# Fitting a nanobody to a LexA DNA-binding domain

The binder covers a mostly helical patch of its target, where charged and hydrophobic side chains lie side by side, bordered by a few loop residues. The target is a LexA repressor DNA-binding domain-containing protein from an unclassified Streptomyces, and the binder is a nanobody.

Target sequence, possibly one domain of the protein: MSADGPRYLTDRQEQIAKVIVEWTDLYGYPPTVREIGAAVGLRSPATVAHHLQIMESKGVLSRVPGRHRSYQVHRL

Starting nanobody: QLQLVESGGGLVQAGGSLRLSCTASGSTYAMGWFRQGPGKEREFVAYISSDGTFTYYADSVKGRFTISRDNAKNTLYLQMNSLKSEDTAVYYCAAATRRYSGENVWGKGTRVTVSS

In silico complex, binder last:
């Protein structure tokens, strides 16, 4: 079965969104780029950051530039 | 009100194993284990996602501890192998209760003592 619409996340991006939401709910603060990578099995921080940038451009999440723990996934 | 009840703590010799359980009174999202050793601040031990597909471990326990969950039983587990004296702590189960809220609950804890 295929996903519909131009705003769908890739499977990897869905995994990243899930980790950010659930980690934040459990810890009370969002994970760092490194922690996201470790949780989803991506070793390169640059690869994780690239996914986060795409997700941000799609409006799925936002961040405060310069802040370490500021990624917030928006309700869909 | 969601409640978490830990069990399985006790006295164990160094090098031994112990399995902790945490039963939730209802559905949960992300769950995790935290611990507080004597004279120390509470620290993160392990995290598991709501469907069990993603895990994350503190460096101090990686390779020795395994977190898992059985959602049909609303139960979280922590298998602790190769226990060391520094693992002595009260272990707390925690669970997120509502997505996007930051709402979570904690159990009362179960004591683990590792003797030499």

Numbering runs sequentially along each chain and follows no antibody scheme. Nothing here has been assayed: all structures and effects on binding are a model's predictions. Each trial makes its replacements in the best design so far and is compared with that design.

## Around the target's Lys18, Glu22 and Leu26

Trial 1. What do Ser49→Tyr and Arg99→Asn do to the starting nanobody?

Result: A large predicted loss, so neither is kept. Binder Ser49 only grazes target Lys18 and Glu22, while Arg99 forms a salt bridge with Glu22. The variant cannot be placed reliably on the target. Neutral asparagine gives up the charge pairing and tyrosine may crowd the site, but the two effects cannot be separated.

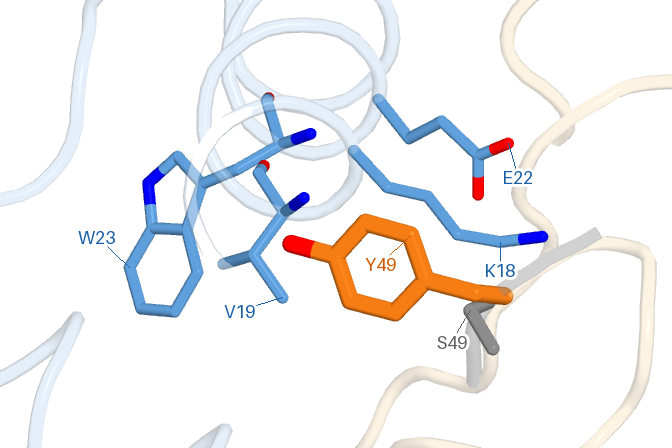
Ser49→Tyr is laid onto the earlier pose, with the old side chain gray, the new one orange, and target Lys18, Val19, Glu22 and Trp23 blue. Throughout, dashed lines are the polar contacts of just the one model drawn; a bond that most other predictions lack is treated as absent in the text.

Trial 2. How does the binder fare with Tyr47→Ile and Asp51→Leu?

Result: It is predicted to bind far worse, and both are dropped. Binder Tyr47 lightly brushes target Val19, Glu22, Trp23, Leu26 and Tyr27, and Asp51 forms a salt bridge with target Lys18. No dependable binding mode emerges afterward. Losing the ring, putting a greasy leucine beside the lysine, or both could be responsible.

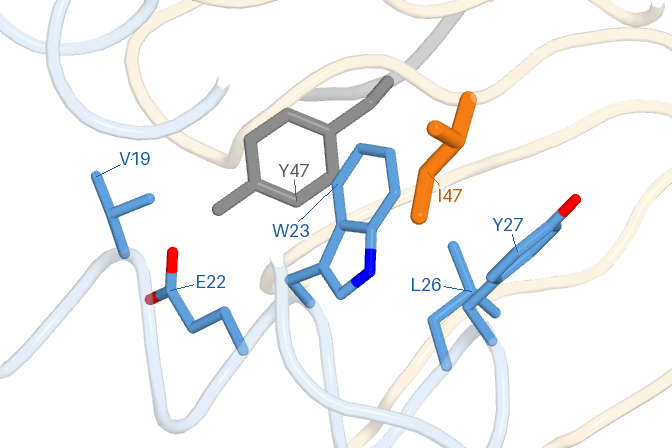
Tyr47→Ile is shown with target Val19, Glu22, Trp23, Leu26 and Tyr27.

Trial 3. What follows from Gly32→Met?

Result: Computed binding goes down, so glycine stays. Binder Gly32 is just within reach of target Leu26. The variant's placement is uncertain, though a lack of room for methionine is a plausible cause.

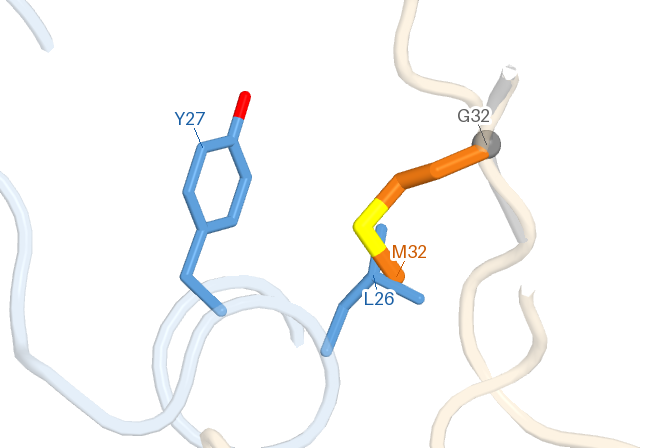
Gly32→Met is overlaid on the earlier pose beside target Leu26 and Tyr27.

Trial 4. What is the effect of Phe54→Ile with Asn104→Ser?

Result: A predicted gain, and both are carried forward. Binder Phe54 lies against target Gln15, Lys18, Val19 and Val40; the smaller isoleucine meets Gln15, Val19 and Ala39. Binder Asn104 hydrogen-bonds to the backbone of target Asp25 and Leu26, whereas serine keeps the Leu26 bond and also nestles against that residue. Binder Glu103 gains a backbone-to-backbone hydrogen bond with Asp25. Smaller side chains may let the surfaces settle together, but neither replacement can be credited alone.

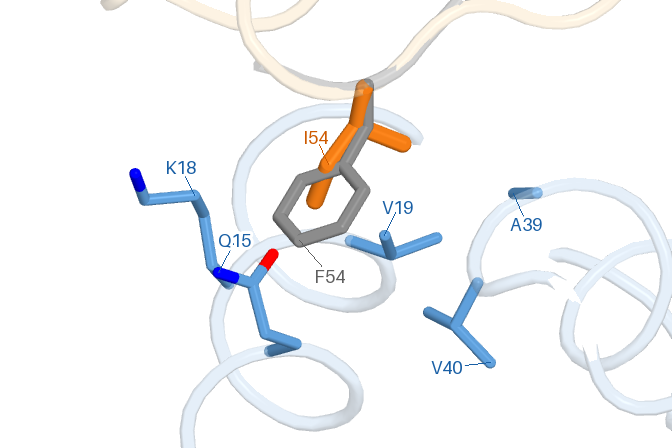
Phe54→Ile appears among target Gln15, Lys18, Val19, Ala39 and Val40.

## Facing the target's Val21 and Trp23

Trial 5. Where do Asp51→Ile and Tyr100→Ser take the design?

Result: Predicted affinity decreases sharply, and the pair is discarded. Binder Asp51 pairs with target Lys18. Binder Tyr100 rests against target Val21 and Arg75 and makes a backbone hydrogen bond to Asp25. With both the charge and the ring gone, the model finds no convincing complex, and either loss could matter.

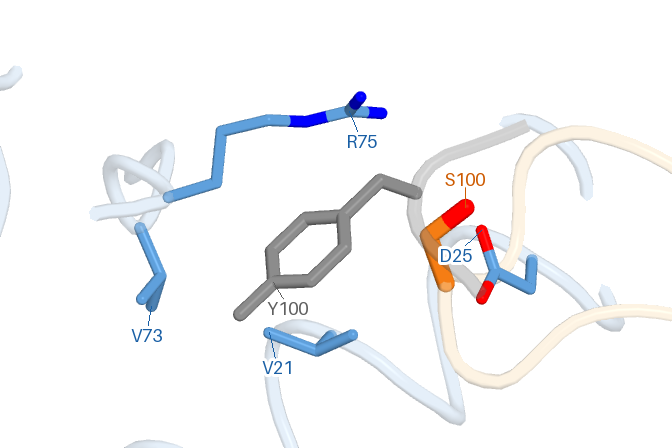
Tyr100→Ser is superimposed on the earlier pose with target Val21, Asp25, Val73 and Arg75.

Trial 6. What does Tyr100→Met do?

Result: The variant is predicted to bind worse, so tyrosine remains. Methionine preserves the contact with target Val21 and the backbone bond to Asp25, but loses Arg75. The backbone bond from binder Glu103 to Asp25 also disappears. A flexible hydrophobic chain seems only a partial substitute for a broad ring that can lie against arginine.

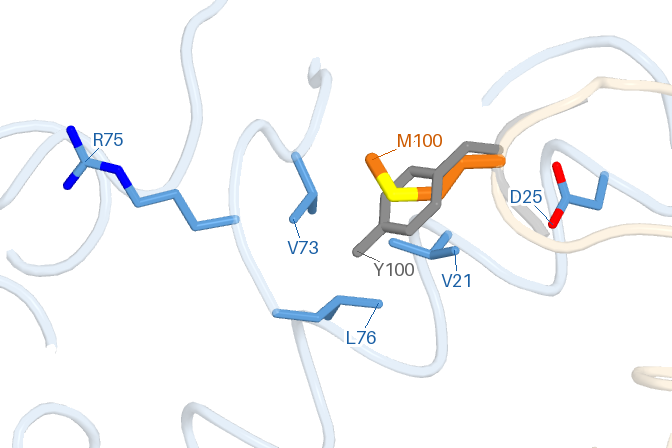
Tyr100→Met is drawn with target Val21, Asp25, Val73, Arg75 and Leu76.

Trial 7. How does the interface respond to Tyr47→Phe?

Result: Computed binding goes up, making this the best design so far. Binder Tyr47 leans on target Leu26, while phenylalanine also reaches Glu22 and Trp23. Elsewhere, binder Thr53 gains a hydrogen bond to target Lys18, and Ile54 comes into contact with the same lysine. A hydroxyl is costly to bury without a partner, so removing it probably lets the ring sit more snugly.

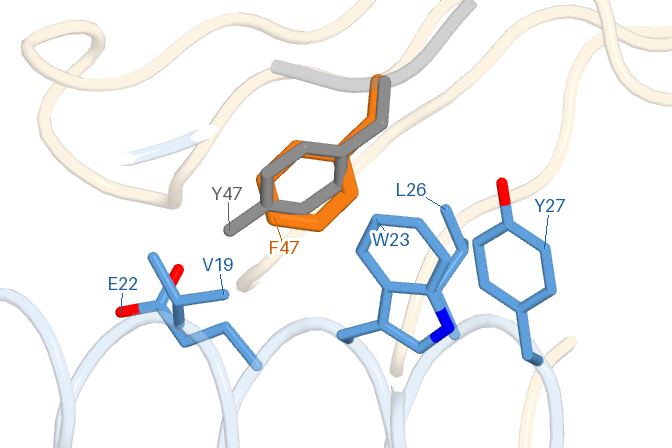
Tyr47→Phe faces target Val19, Glu22, Trp23, Leu26 and Tyr27.

Trial 8. What happens with Phe47→Arg and Tyr56→Leu?

Result: The predicted loss is large, and neither is retained. Binder Phe47 contacts target Glu22, Trp23 and Leu26, while Tyr56 covers target Trp23, Ala38 and Ala39. The variant has no trustworthy position on the target. Both rings around Trp23 are removed at once, and charged arginine probably suits this largely nonpolar patch poorly.

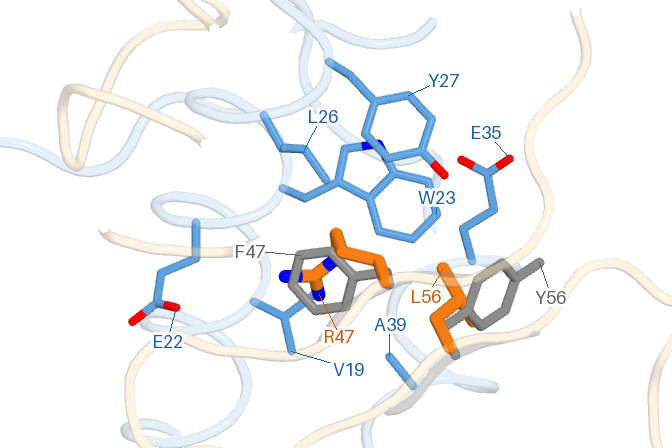
Phe47→Arg and Tyr56→Leu are laid onto the earlier pose near target Glu22, Trp23, Leu26, Glu35 and Ala39.

## Along the target's helix from Lys18 to Leu26

Trial 9. What comes of Ser49→Arg?

Result: Computed binding goes down steeply, and serine stays. Where serine only skims target Lys18 and Glu22, arginine presses against both, forming a salt bridge with Glu22 but bringing its positive charge close to Lys18. Binder Asp51, Thr53 and Ile54 all lose their contacts with that lysine, although binder Tyr29 gains contacts with target Glu22 and Asp25. Repulsion and crowding appear to outweigh the additions, and crowding would also fit the tyrosine in trial 1.

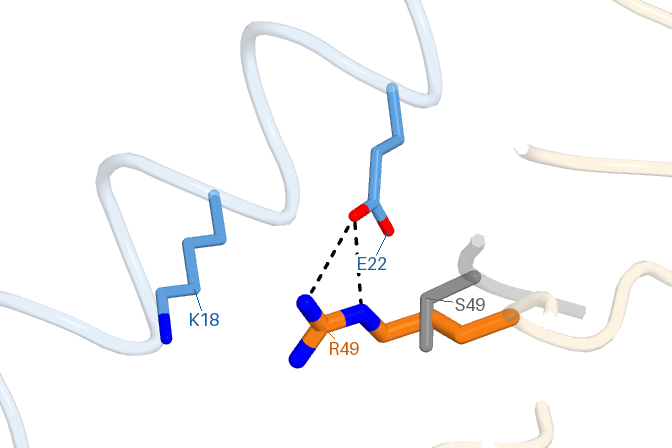
Ser49→Arg is shown beside target Lys18 and Glu22.

Trial 10. How do Thr53→Gly and Arg98→Ser affect the binder?

Result: Predicted affinity is about the same, and the best design so far stands. Glycine gives up the hydrogen bond from binder Thr53 to target Lys18, suggesting that this bond is dispensable. Binder position 98 has only marginal contact with target Asp25, whether it holds arginine or serine.

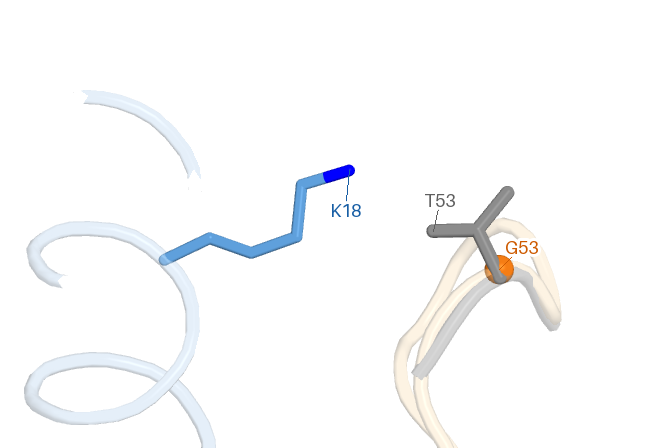
Thr53→Gly is drawn next to target Lys18.

Trial 11. What do Phe47→Tyr and Ser101→Thr bring?

Result: A predicted loss, so both are set aside. Tyrosine keeps contact with target Glu22 and Leu26 but loses Trp23, while threonine preserves serine's backbone hydrogen bond to Asp25. Binder Phe34 gains contact with Leu26, and Thr53 loses its bond to target Lys18. Given trial 7, the restored hydroxyl is the likelier cause.

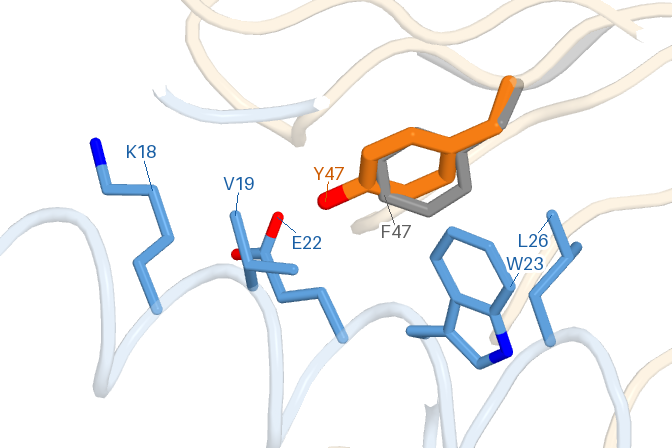
Phe47→Tyr appears with target Lys18, Val19, Glu22, Trp23 and Leu26.

Trial 12. How does a variant with Asp51→Thr and Glu103→Lys compare?

Result: Computed binding holds roughly level, and neither is adopted. At binder position 51, the salt bridge to target Lys18 becomes a hydrogen bond, and Thr53 loses its own bond to that lysine. Binder Lys103 bonds backbone to backbone with target Asp25, which Glu103 now only brushes, and binder Phe34 gains contact with target Leu26. A neutral polar group may suffice at position 51, or gains and losses may cancel.

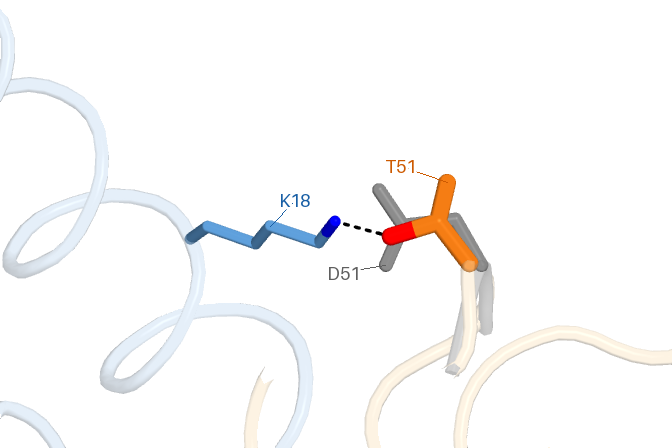
Asp51→Thr is shown with target Lys18.

Trial 13. What happens when Phe47→Tyr is paired with Arg98→Ser?

Result: Predicted affinity decreases, and both are dropped. The ring again loses target Trp23 while keeping Glu22 and Leu26, and binder position 98 remains at the fringe of target Asp25. Together with trials 7 and 11, this points to a preference for phenylalanine over tyrosine.

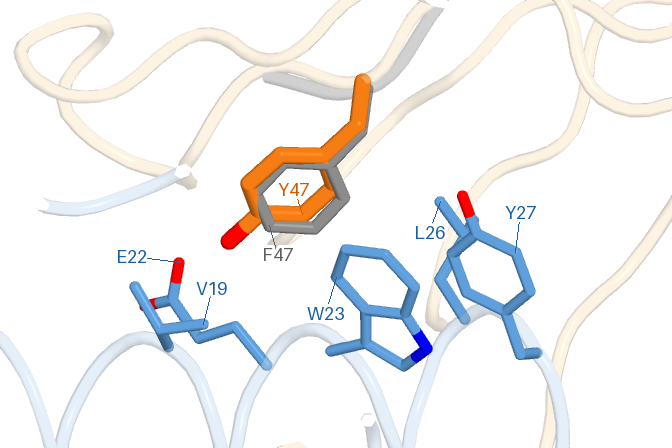
Phe47→Tyr is set among target Val19, Glu22, Trp23, Leu26 and Tyr27.

## The loop at the target's Asp25 and the surface near Gln15

Trial 14. What does Tyr100→Ser do on its own?

Result: The design is predicted to bind far worse, and tyrosine is kept. Serine retains the backbone hydrogen bond to target Asp25 but loses Val21 and Arg75. Binder Ser101 and Gly102 also lose their backbone bonds to Asp25, and Ser104 no longer nestles against target Leu26. The ring seems to anchor the whole loop, which fits the milder loss with methionine and could explain much of trial 5.

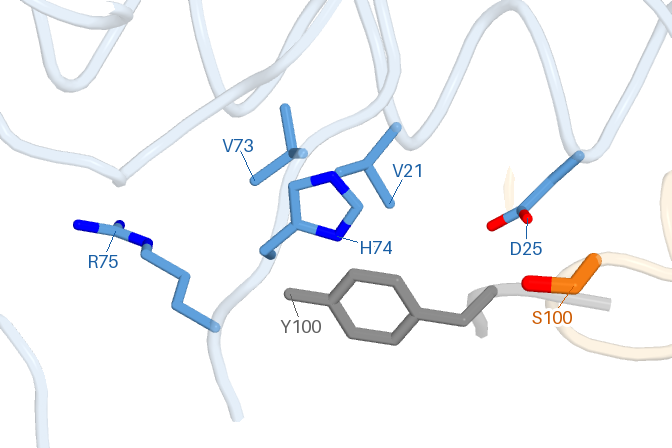
Tyr100→Ser is drawn with target Val21, Asp25, Val73, His74 and Arg75.

Trial 15. What is the outcome of Ile54→Asp with Glu103→Ser?

Result: Predicted affinity increases, and both enter the best design so far. Binder Ile54 contacts target Gln15, Lys18, Val19 and Ala39. Aspartate leaves Ala39 but stays against Gln15 and Val19, adding a hydrogen bond to Gln15 and a salt bridge with Lys18. Binder Ser103 turns a marginal contact with target Asp25 into a backbone-to-backbone hydrogen bond.

Elsewhere, binder Phe34 and Arg99 settle against target Leu26 and Glu22, respectively, while binder Tyr56 loses Ala39. Adding a negative charge near a lysine and removing one near an aspartate both make chemical sense, but their shares of the gain are unknown.

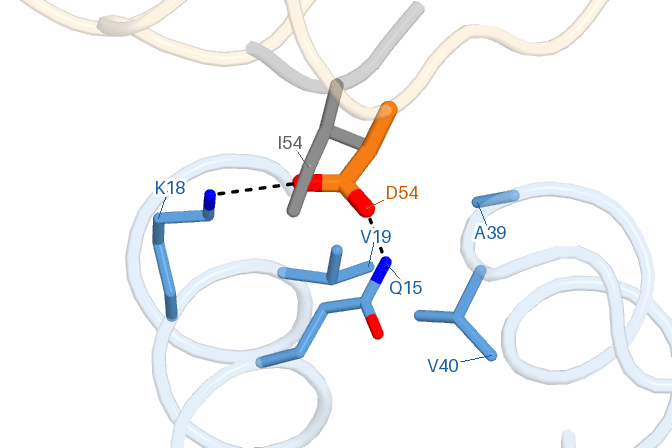
Ile54→Asp appears with target Gln15, Lys18, Val19, Ala39 and Val40.

Trial 16. How does the design respond to Tyr29→Leu and Tyr56→Asp?

Result: It suffers a large predicted loss, and neither is kept. Binder Tyr29 scarcely meets target Glu22, whereas Tyr56 lies across target Trp23, Glu35 and Ala38. The variant's binding mode is unresolved. Trading a ring for a negative charge near Glu35 is a plausible cause, though that replacement is never tested alone.

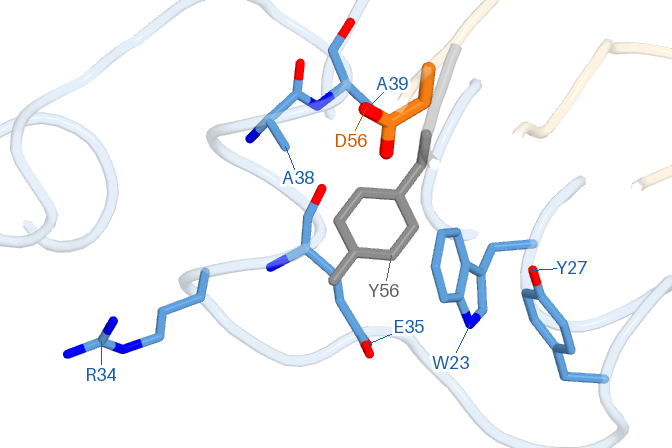
Tyr56→Asp is shown with target Trp23, Tyr27, Arg34, Glu35, Ala38 and Ala39.

Trial 17. What follows from Phe47→Arg and Asp54→Gly?

Result: Computed binding goes down a long way, and both are rejected. Binder Phe47 contacts target Glu22, Trp23, Leu26 and Tyr27, and Asp54 engages target Gln15, Lys18 and Val19. As in trial 8, a variant carrying Arg47 cannot be positioned with confidence. Charge in the hydrophobic patch may be to blame, but glycine also removes the side chain that bonds to Gln15 and Lys18.

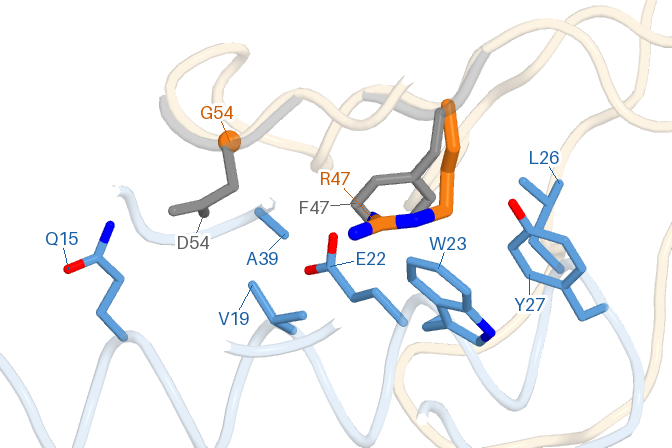
Phe47→Arg and Asp54→Gly are overlaid on the earlier pose with target Gln15, Val19, Glu22, Trp23, Leu26 and Tyr27.

## The whole interface

The best design overall comes from trial 15 and carries Tyr47→Phe, Phe54→Asp (by way of isoleucine), Glu103→Ser and Asn104→Ser. It is predicted to bind far better than the start, with moderate confidence in the modelled interface.

Final sequence: QLQLVESGGGLVQAGGSLRLSCTASGSTYAMGWFRQGPGKEREFVAFISSDGTDTYYADSVKGRFTISRDNAKNTLYLQMNSLKSEDTAVYYCAAATRRYSGSSVWGKGTRVTVSS

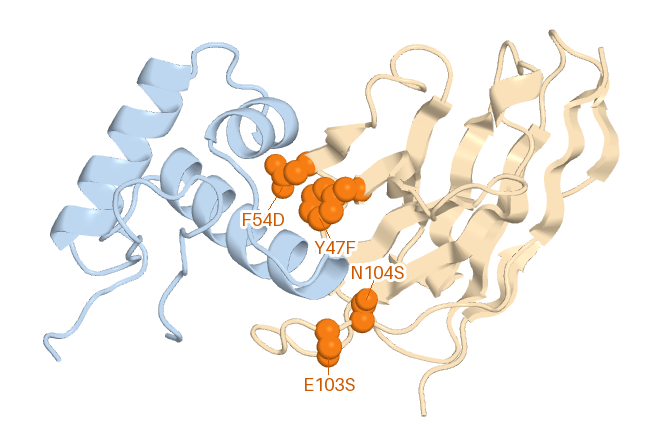
The final complex shows the target in pale blue and the binder in pale orange, with side chains that differ from the start as orange spheres.

The predictions favor aromatic side chains at binder positions 47, 56 and 100. Phe47 suits the patch around target Trp23 and Leu26, with Tyr56 also covering Trp23, although the evidence for Tyr56 comes only from paired replacements. Tyr100 lies against target Val21 and Arg75 and appears to steady the loop whose backbone bonds to Asp25. Small serines at binder positions 103 and 104 fit this arrangement.

Around these rings, the predictions favor complementary polar groups. Target Lys18 pairs with binder Asp51 and Asp54, and threonine may serve at position 51. Target Glu22 is met by binder Ser50 and Arg99.

The predictions argue against bulk at binder positions 32 and 49, positive charge beside target Lys18, a hydroxyl on the ring at position 47, and loss of the ring at position 100. Less certainly, they also disfavor arginine at position 47, hydrophobic side chains at 51 and an acid at 56.